# Redesigning a minibinder for phosphoribosylglycinamide formyltransferase

The target is a bacterial phosphoribosylglycinamide formyltransferase.

Target sequence: MKKIVVFTSGNGSNFEAILQAIEDKTLVAQVVGLICDHADAYCLTRAKNRSIQTALFLRKDFTDKAQMDEAIANQCQIWQAEWLVLAGYMRLISNPILQRYPKHIVNIHPSLLPLYRGKDAIGQAIAAGEKTMGISIHYVDEGMDTGEIIAQFPFEVLEGEDRHTIETRLHALEHKVYPAVLRQLMEENT

Starting binder: MSEVFRRLKERYRRNGGRLTKREFREIVRESGISLEELQEEFARSTRESDIDEVSFLAKFAILLR

All structures and binding effects here are computed, not measured.

## 1. What does valine do at position 46?

T46V changes a threonine in the binder's third helix that grazes the target's Phe153, Pro154 and Leu173. The replacement is predicted to be advantageous and becomes the baseline. Valine touches the same residues just as lightly, but swapping a hydroxyl for a methyl probably suits these nonpolar neighbors.

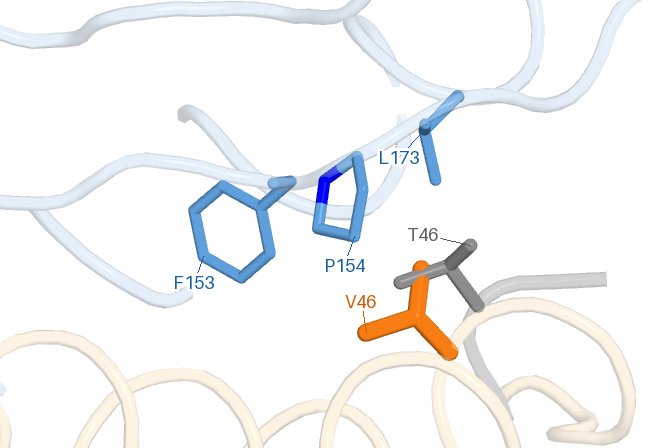
T46V beside Phe153, Pro154 and Leu173, with the old side chain gray, the new one orange and target residues blue. Throughout, dashed lines are the polar contacts of just the one model drawn; the text goes by what most predictions agree on, which may be fewer bonds.

## 2. How do Trp58 and Gln65 fare together?

A58W replaces an alanine in the binder's fourth helix that rests on the target's Ala180 and Val181, while R65Q changes the terminal arginine, which lies against the target's Ile149. The pair ranks far worse, and the baseline stands. No reliable complex emerges. Crowding by tryptophan is plausible, though this round cannot separate the replacements.

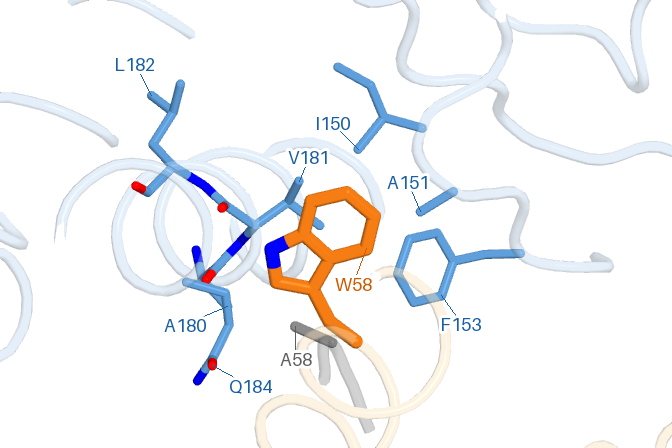
A58W laid onto the earlier pose, near the target's Phe153, Ala180 and Val181.

## 3. What happens when Gln65 is paired with Arg40?

R65Q again changes the binder residue touching the target's Ile149, this time with E40R, at a third-helix position without lasting target contact. The design comes out ahead in the prediction, and both replacements are kept. Gln65 still leans on Ile149 and Arg40 finds no steady partner, so the contacts leave the gain unexplained.

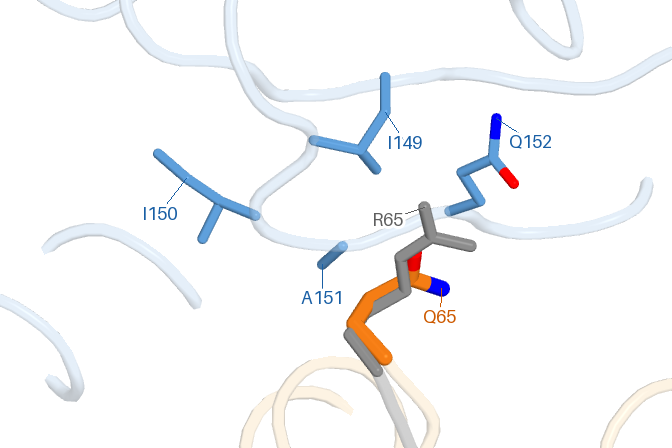
R65Q beside the target's Ile149, Ile150, Ala151 and Gln152.

## 4. What does reversing the charge at position 47 do?

R47E replaces a third-helix arginine that forms a salt bridge with the target's Glu156. Predicted affinity falls, so the arginine stays. Glu47 pairs with the target's Arg169 and bonds to its Lys176 through the backbone, while the binder's Arg40 takes over Glu156. However, the binder's Tyr12 loses its hydrogen bond to the target's Gln184, and Val54 leaves the target's Val177. The rearrangement may cost more than it gains.

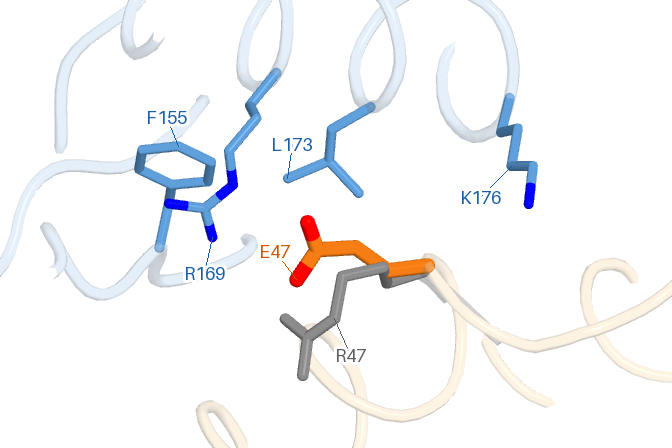
R47E with the old binder laid onto the new pose, near the target's Arg169, Leu173 and Lys176.

## 5. How do Lys47 and Leu62 compare with the baseline?

R47K changes the binder's partner for the target's Glu156, and I62L alters a fourth-helix residue resting on the target's Gln184. Together they underperform badly in silico and are dropped. Lys47 touches Glu156 without a salt bridge, Leu62 adds contact with the target's Ile150, and the binder's Ser55 loses its hydrogen bond to Gln184. The lost polar contacts may matter, but neither replacement is tested alone.

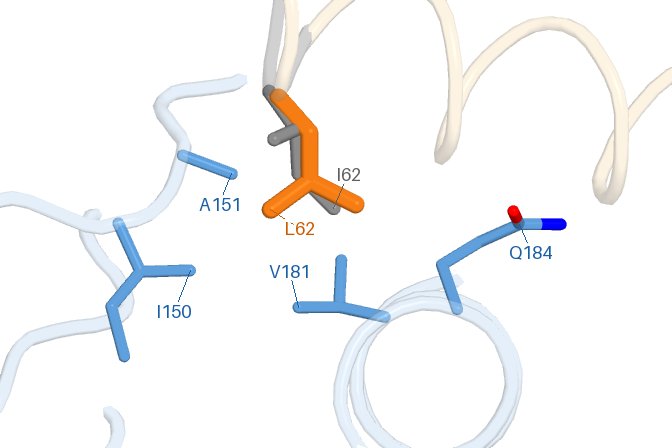
I62L among the target's Ile150, Ala151, Val181 and Gln184.

## 6. What does tryptophan do at position 61?

A61W replaces a fourth-helix alanine nestled against the target's Ala151 and Phe153. It is predicted to be highly damaging and is discarded. The binder has no dependable placement, probably because an indole ring cannot fit where a methyl group meets the target's strand.

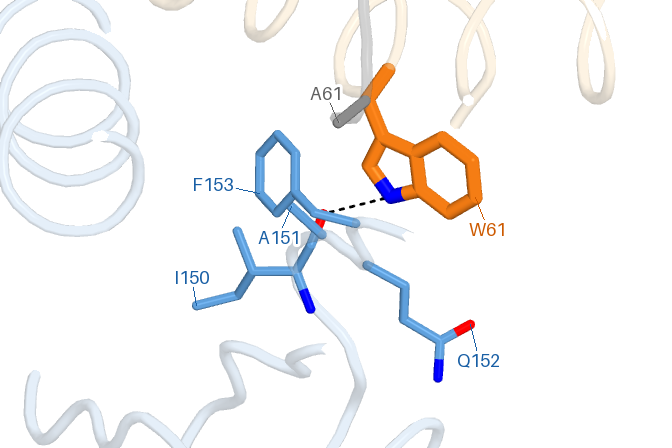
A61W beside the target's Ala151, Gln152 and Phe153.

## 7. How does glutamate fare at position 58?

A58E puts a charge where the binder's alanine meets the target's Ala180 and Val181. The variant ranks far worse, leaving the baseline unchanged. Its docking is uncertain. Glutamate is likely too long for this spot, and burying a carboxylate against nonpolar residues is costly.

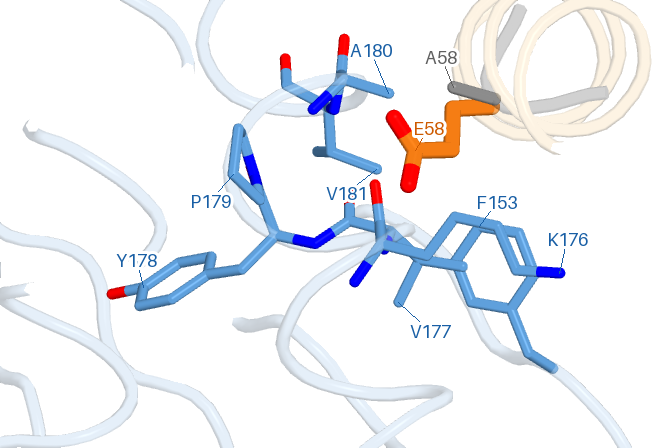
A58E laid onto the earlier pose, near the target's Val177, Ala180 and Val181.

## 8. What do Glu43 and Arg65 do in combination?

A43E replaces a third-helix alanine touching the target's Pro154, and Q65R restores the binder's original arginine beside the target's Ile149. The combination comes out behind in the prediction and is not kept. Both contacts persist, so they offer no clear explanation, and either replacement could be responsible.

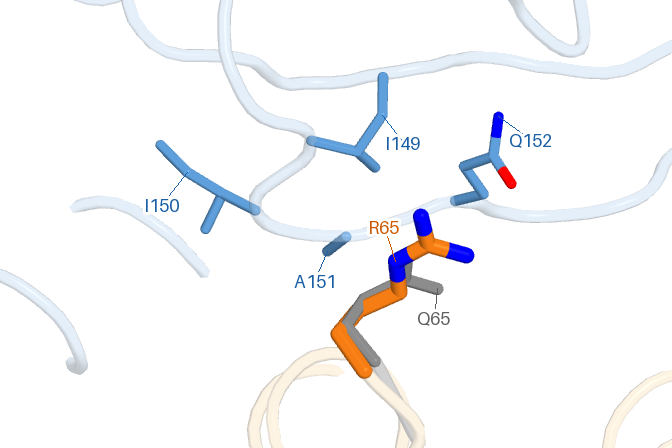
Q65R beside the target's Ile149, Ile150, Ala151 and Gln152.

## 9. What follows from trimming positions 43 and 49?

A43G removes the binder's methyl group against the target's Pro154, and S49A changes a loop serine that brushes the target's Lys176. The pair outperforms the baseline in silico and replaces it.

Gly43 now only skims Pro154, which the binder's Gln39 reaches, and the backbones of its Ala49 and Val46 hydrogen-bond to Lys176. The binder's Phe42 leaves the target's Phe153 and Pro154, Tyr12 loses the target's Gln184, and Arg47 ends up near the target's Arg169. The smaller residues may let the helix end settle around Lys176, although their separate roles are unknown.

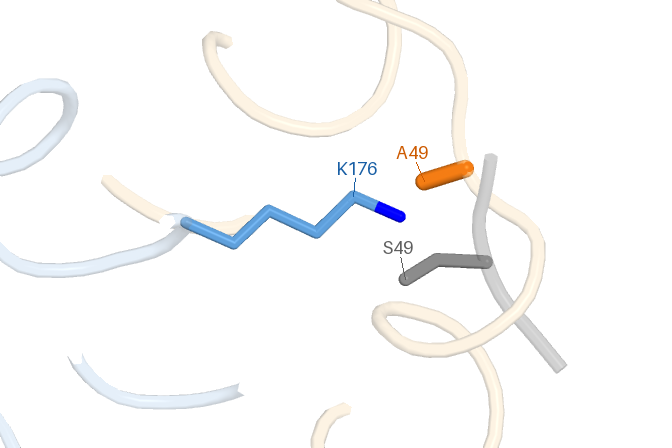
S49A next to the target's Lys176.

## 10. What does glycine do at the binder's end?

Q65G removes the side chain lying against the target's Ile149. Predicted affinity falls sharply, and glutamine stays. Gly65 makes no lasting contact, suggesting that this position needs a side chain long enough to cover Ile149, as both glutamine and arginine do.

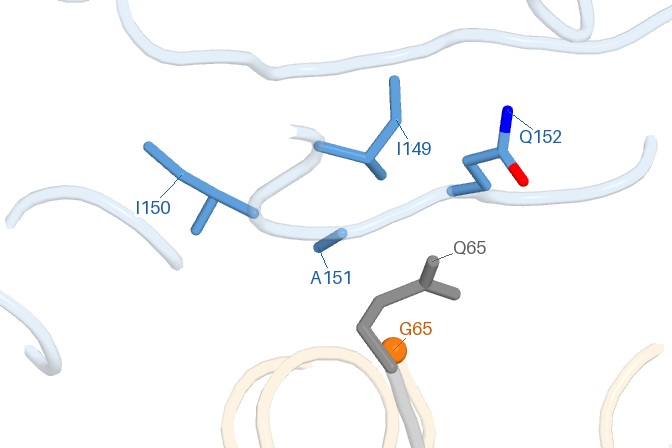
Q65G near the target's Ile149, Ile150, Ala151 and Gln152.

## 11. How does serine fare at position 47?

R47S replaces a binder arginine that now sits near the target's Arg169 and bonds to its Lys176 through the backbone. The design ranks better and becomes the baseline. Ser47 keeps that bond, while the binder's Arg40 gains contact with the target's Pro154, and Val46 with Lys176. In this pose, a small neutral residue probably helps by relieving repulsion between the arginines.

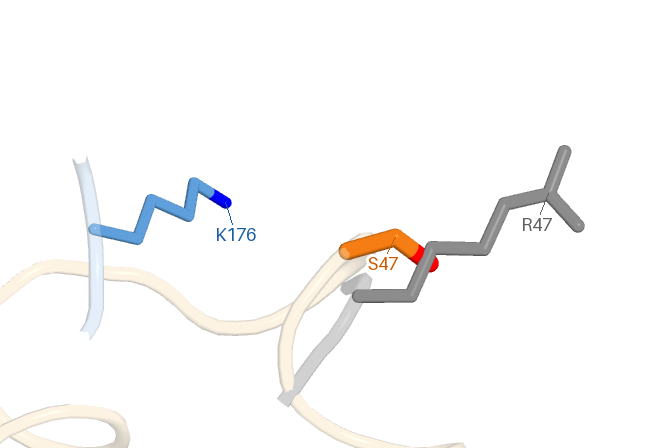
R47S next to the target's Lys176.

## 12. What does leucine do at position 58?

A58L enlarges the binder's alanine against the target's Ala180 and Val181 while keeping it nonpolar. The replacement is predicted to be severely damaging and is set aside. No convincing complex forms. Since leucine suits the chemistry here, size is the likelier problem.

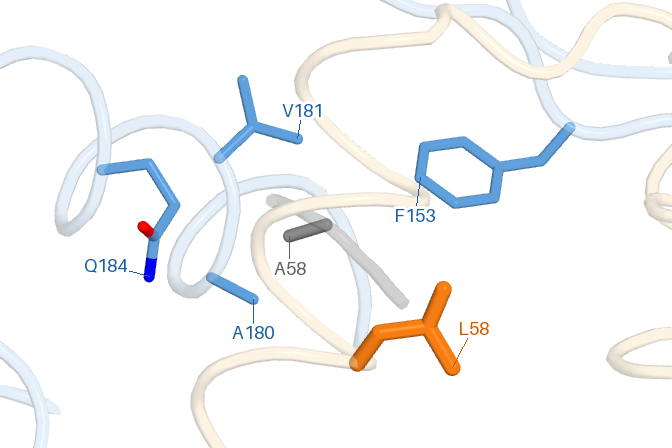
A58L laid onto the earlier pose, near the target's Phe153, Ala180, Val181 and Gln184.

## 13. What happens when two serines become charged?

S47D changes the binder residue whose backbone bonds to the target's Lys176, and S55R replaces a fourth-helix serine hydrogen-bonded to the target's Gln184. The pair comes out far behind in the prediction, so both serines stay.

Asp47 has no steady partner, and Arg55 lies against the target's like-charged Arg183. The binder's Val46 loses its bond to Lys176, and Gln39 and Arg40 leave the target's Pro154. Repulsion and these losses may outweigh the binder's regained Phe42 packing and a salt bridge from its Lys59 to the target's Glu188.

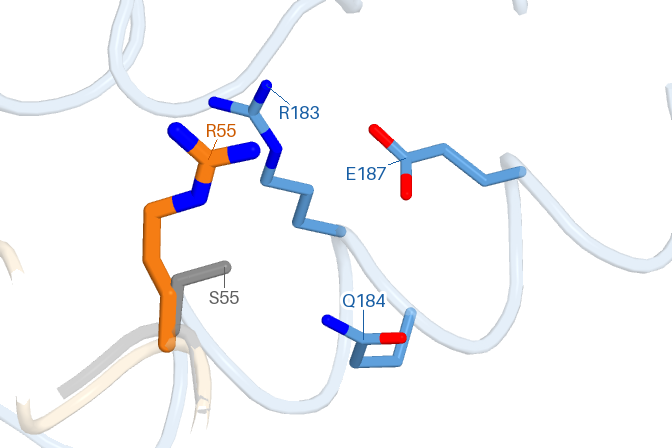
S55R near the target's Arg183, Gln184 and Glu187.

## 14. How do aromatic rings fare at positions 39 and 61?

Q39Y replaces the binder's glutamine on the target's Pro154, and A61F replaces its alanine on the target's Phe153. The variant ranks far worse and is dropped. Its placement is unreliable. Crowding at position 61 would echo round 6, but tyrosine may contribute too.

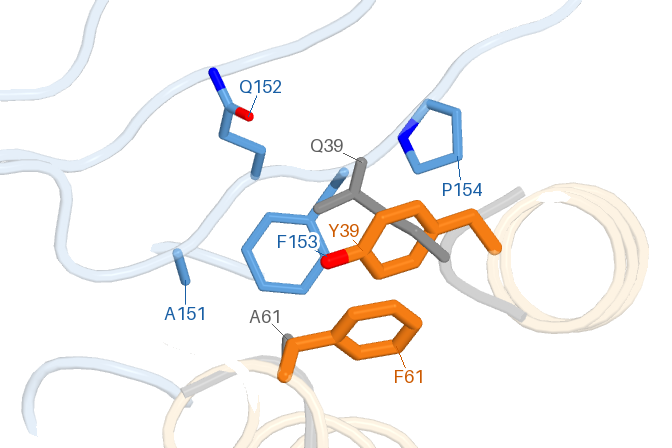
A61F and Q39Y along the target's Ala151, Gln152, Phe153 and Pro154.

## 15. What do Gln46 and Trp58 do together?

V46Q changes a binder valine now packed against the target's Phe153, Leu173, Lys176 and Val177, and A58W replaces the alanine on the target's Ala180 and Val181. Predicted affinity falls steeply, and the baseline holds. The binder finds no trustworthy position. Glutamine may suit its nonpolar surroundings poorly, but its effect cannot be separated from tryptophan's.

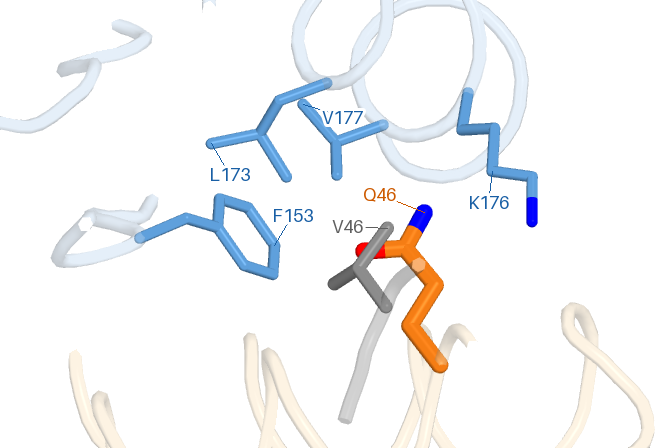
V46Q laid onto the earlier pose, among the target's Phe153, Leu173, Lys176 and Val177.

## 16. What does a hydroxyl do at position 61?

A61S adds a polar group to the binder's alanine against the target's Phe153. It underperforms by a wide margin in silico, so alanine stays. Ser61 still touches Phe153 and hydrogen-bonds to the backbone of the target's Gln152, while the binder's Lys59 trades its bond to the target's Gln184 for a salt bridge with Glu188. The new bond may not repay the cost of burying a hydroxyl.

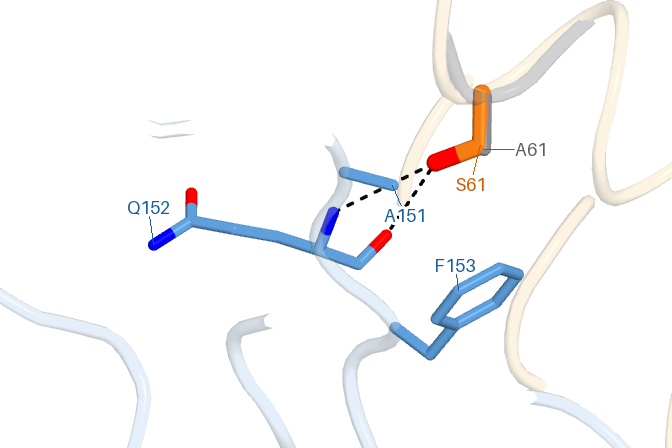
A61S beside the target's Ala151, Gln152 and Phe153.

## 17. How does Trp58 fare on its own?

A58W alone replaces the binder's alanine against the target's Ala180 and Val181. It ranks far worse and is not kept. Again no reliable complex emerges, so tryptophan could by itself account for rounds 2 and 15, probably by pushing the helices apart.

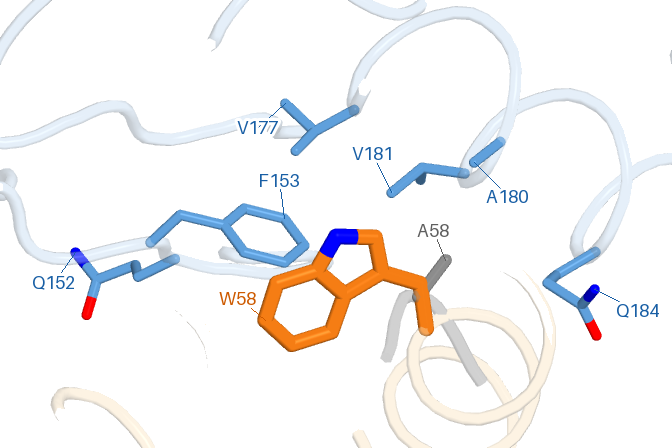
A58W laid onto the earlier pose, near the target's Phe153, Val177, Ala180 and Val181.

## What the predictions favor

The best design comes from round 11 and carries E40R, A43G, T46V, R47S, S49A and R65Q. It ranks far better than the start, with a confidently modelled interface.

Final binder: MSEVFRRLKERYRRNGGRLTKREFREIVRESGISLEELQREFGRSVSEADIDEVSFLAKFAILLQ

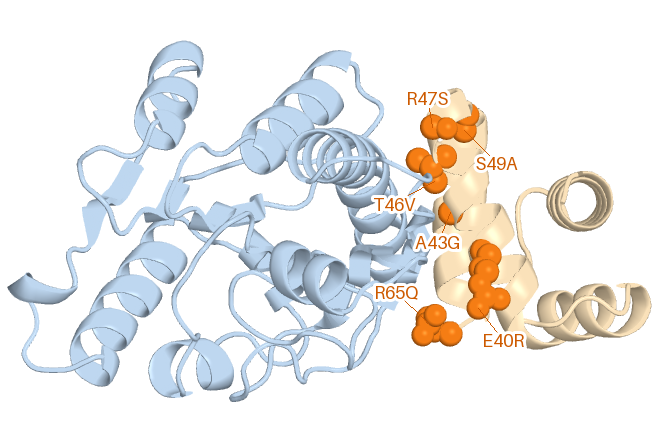
The final complex, with the target pale blue, the binder pale orange and side chains that differ from the start as orange spheres.

The predictions favor small, nonpolar residues where the binder's fourth helix meets the target: Ala58 against Ala180 and Val181, and Ala61 against Phe153. Every replacement tried at either position comes with a large predicted loss, so avoid bulk and polarity there.

On the binder's third helix, they favor nonpolar Val46 against the target's Phe153, Leu173 and Val177, with the backbone at positions 46, 47 and 49 bonding to the target's Lys176. Small, neutral serine does best at 47, and Gly43 and Ala49 are favored as a pair.

The binder's Ser55 and Lys59 supply hydrogen bonds to the target's Gln184, and its Ile62 packs alongside. At the edges, its Gln39 and Arg40 cover the target's Pro154, and Arg44 pairs with the target's Glu156. Keep a side chain such as glutamine at position 65 to reach the target's Ile149, and be wary of placing positive charge beside the target's Arg169 or Arg183.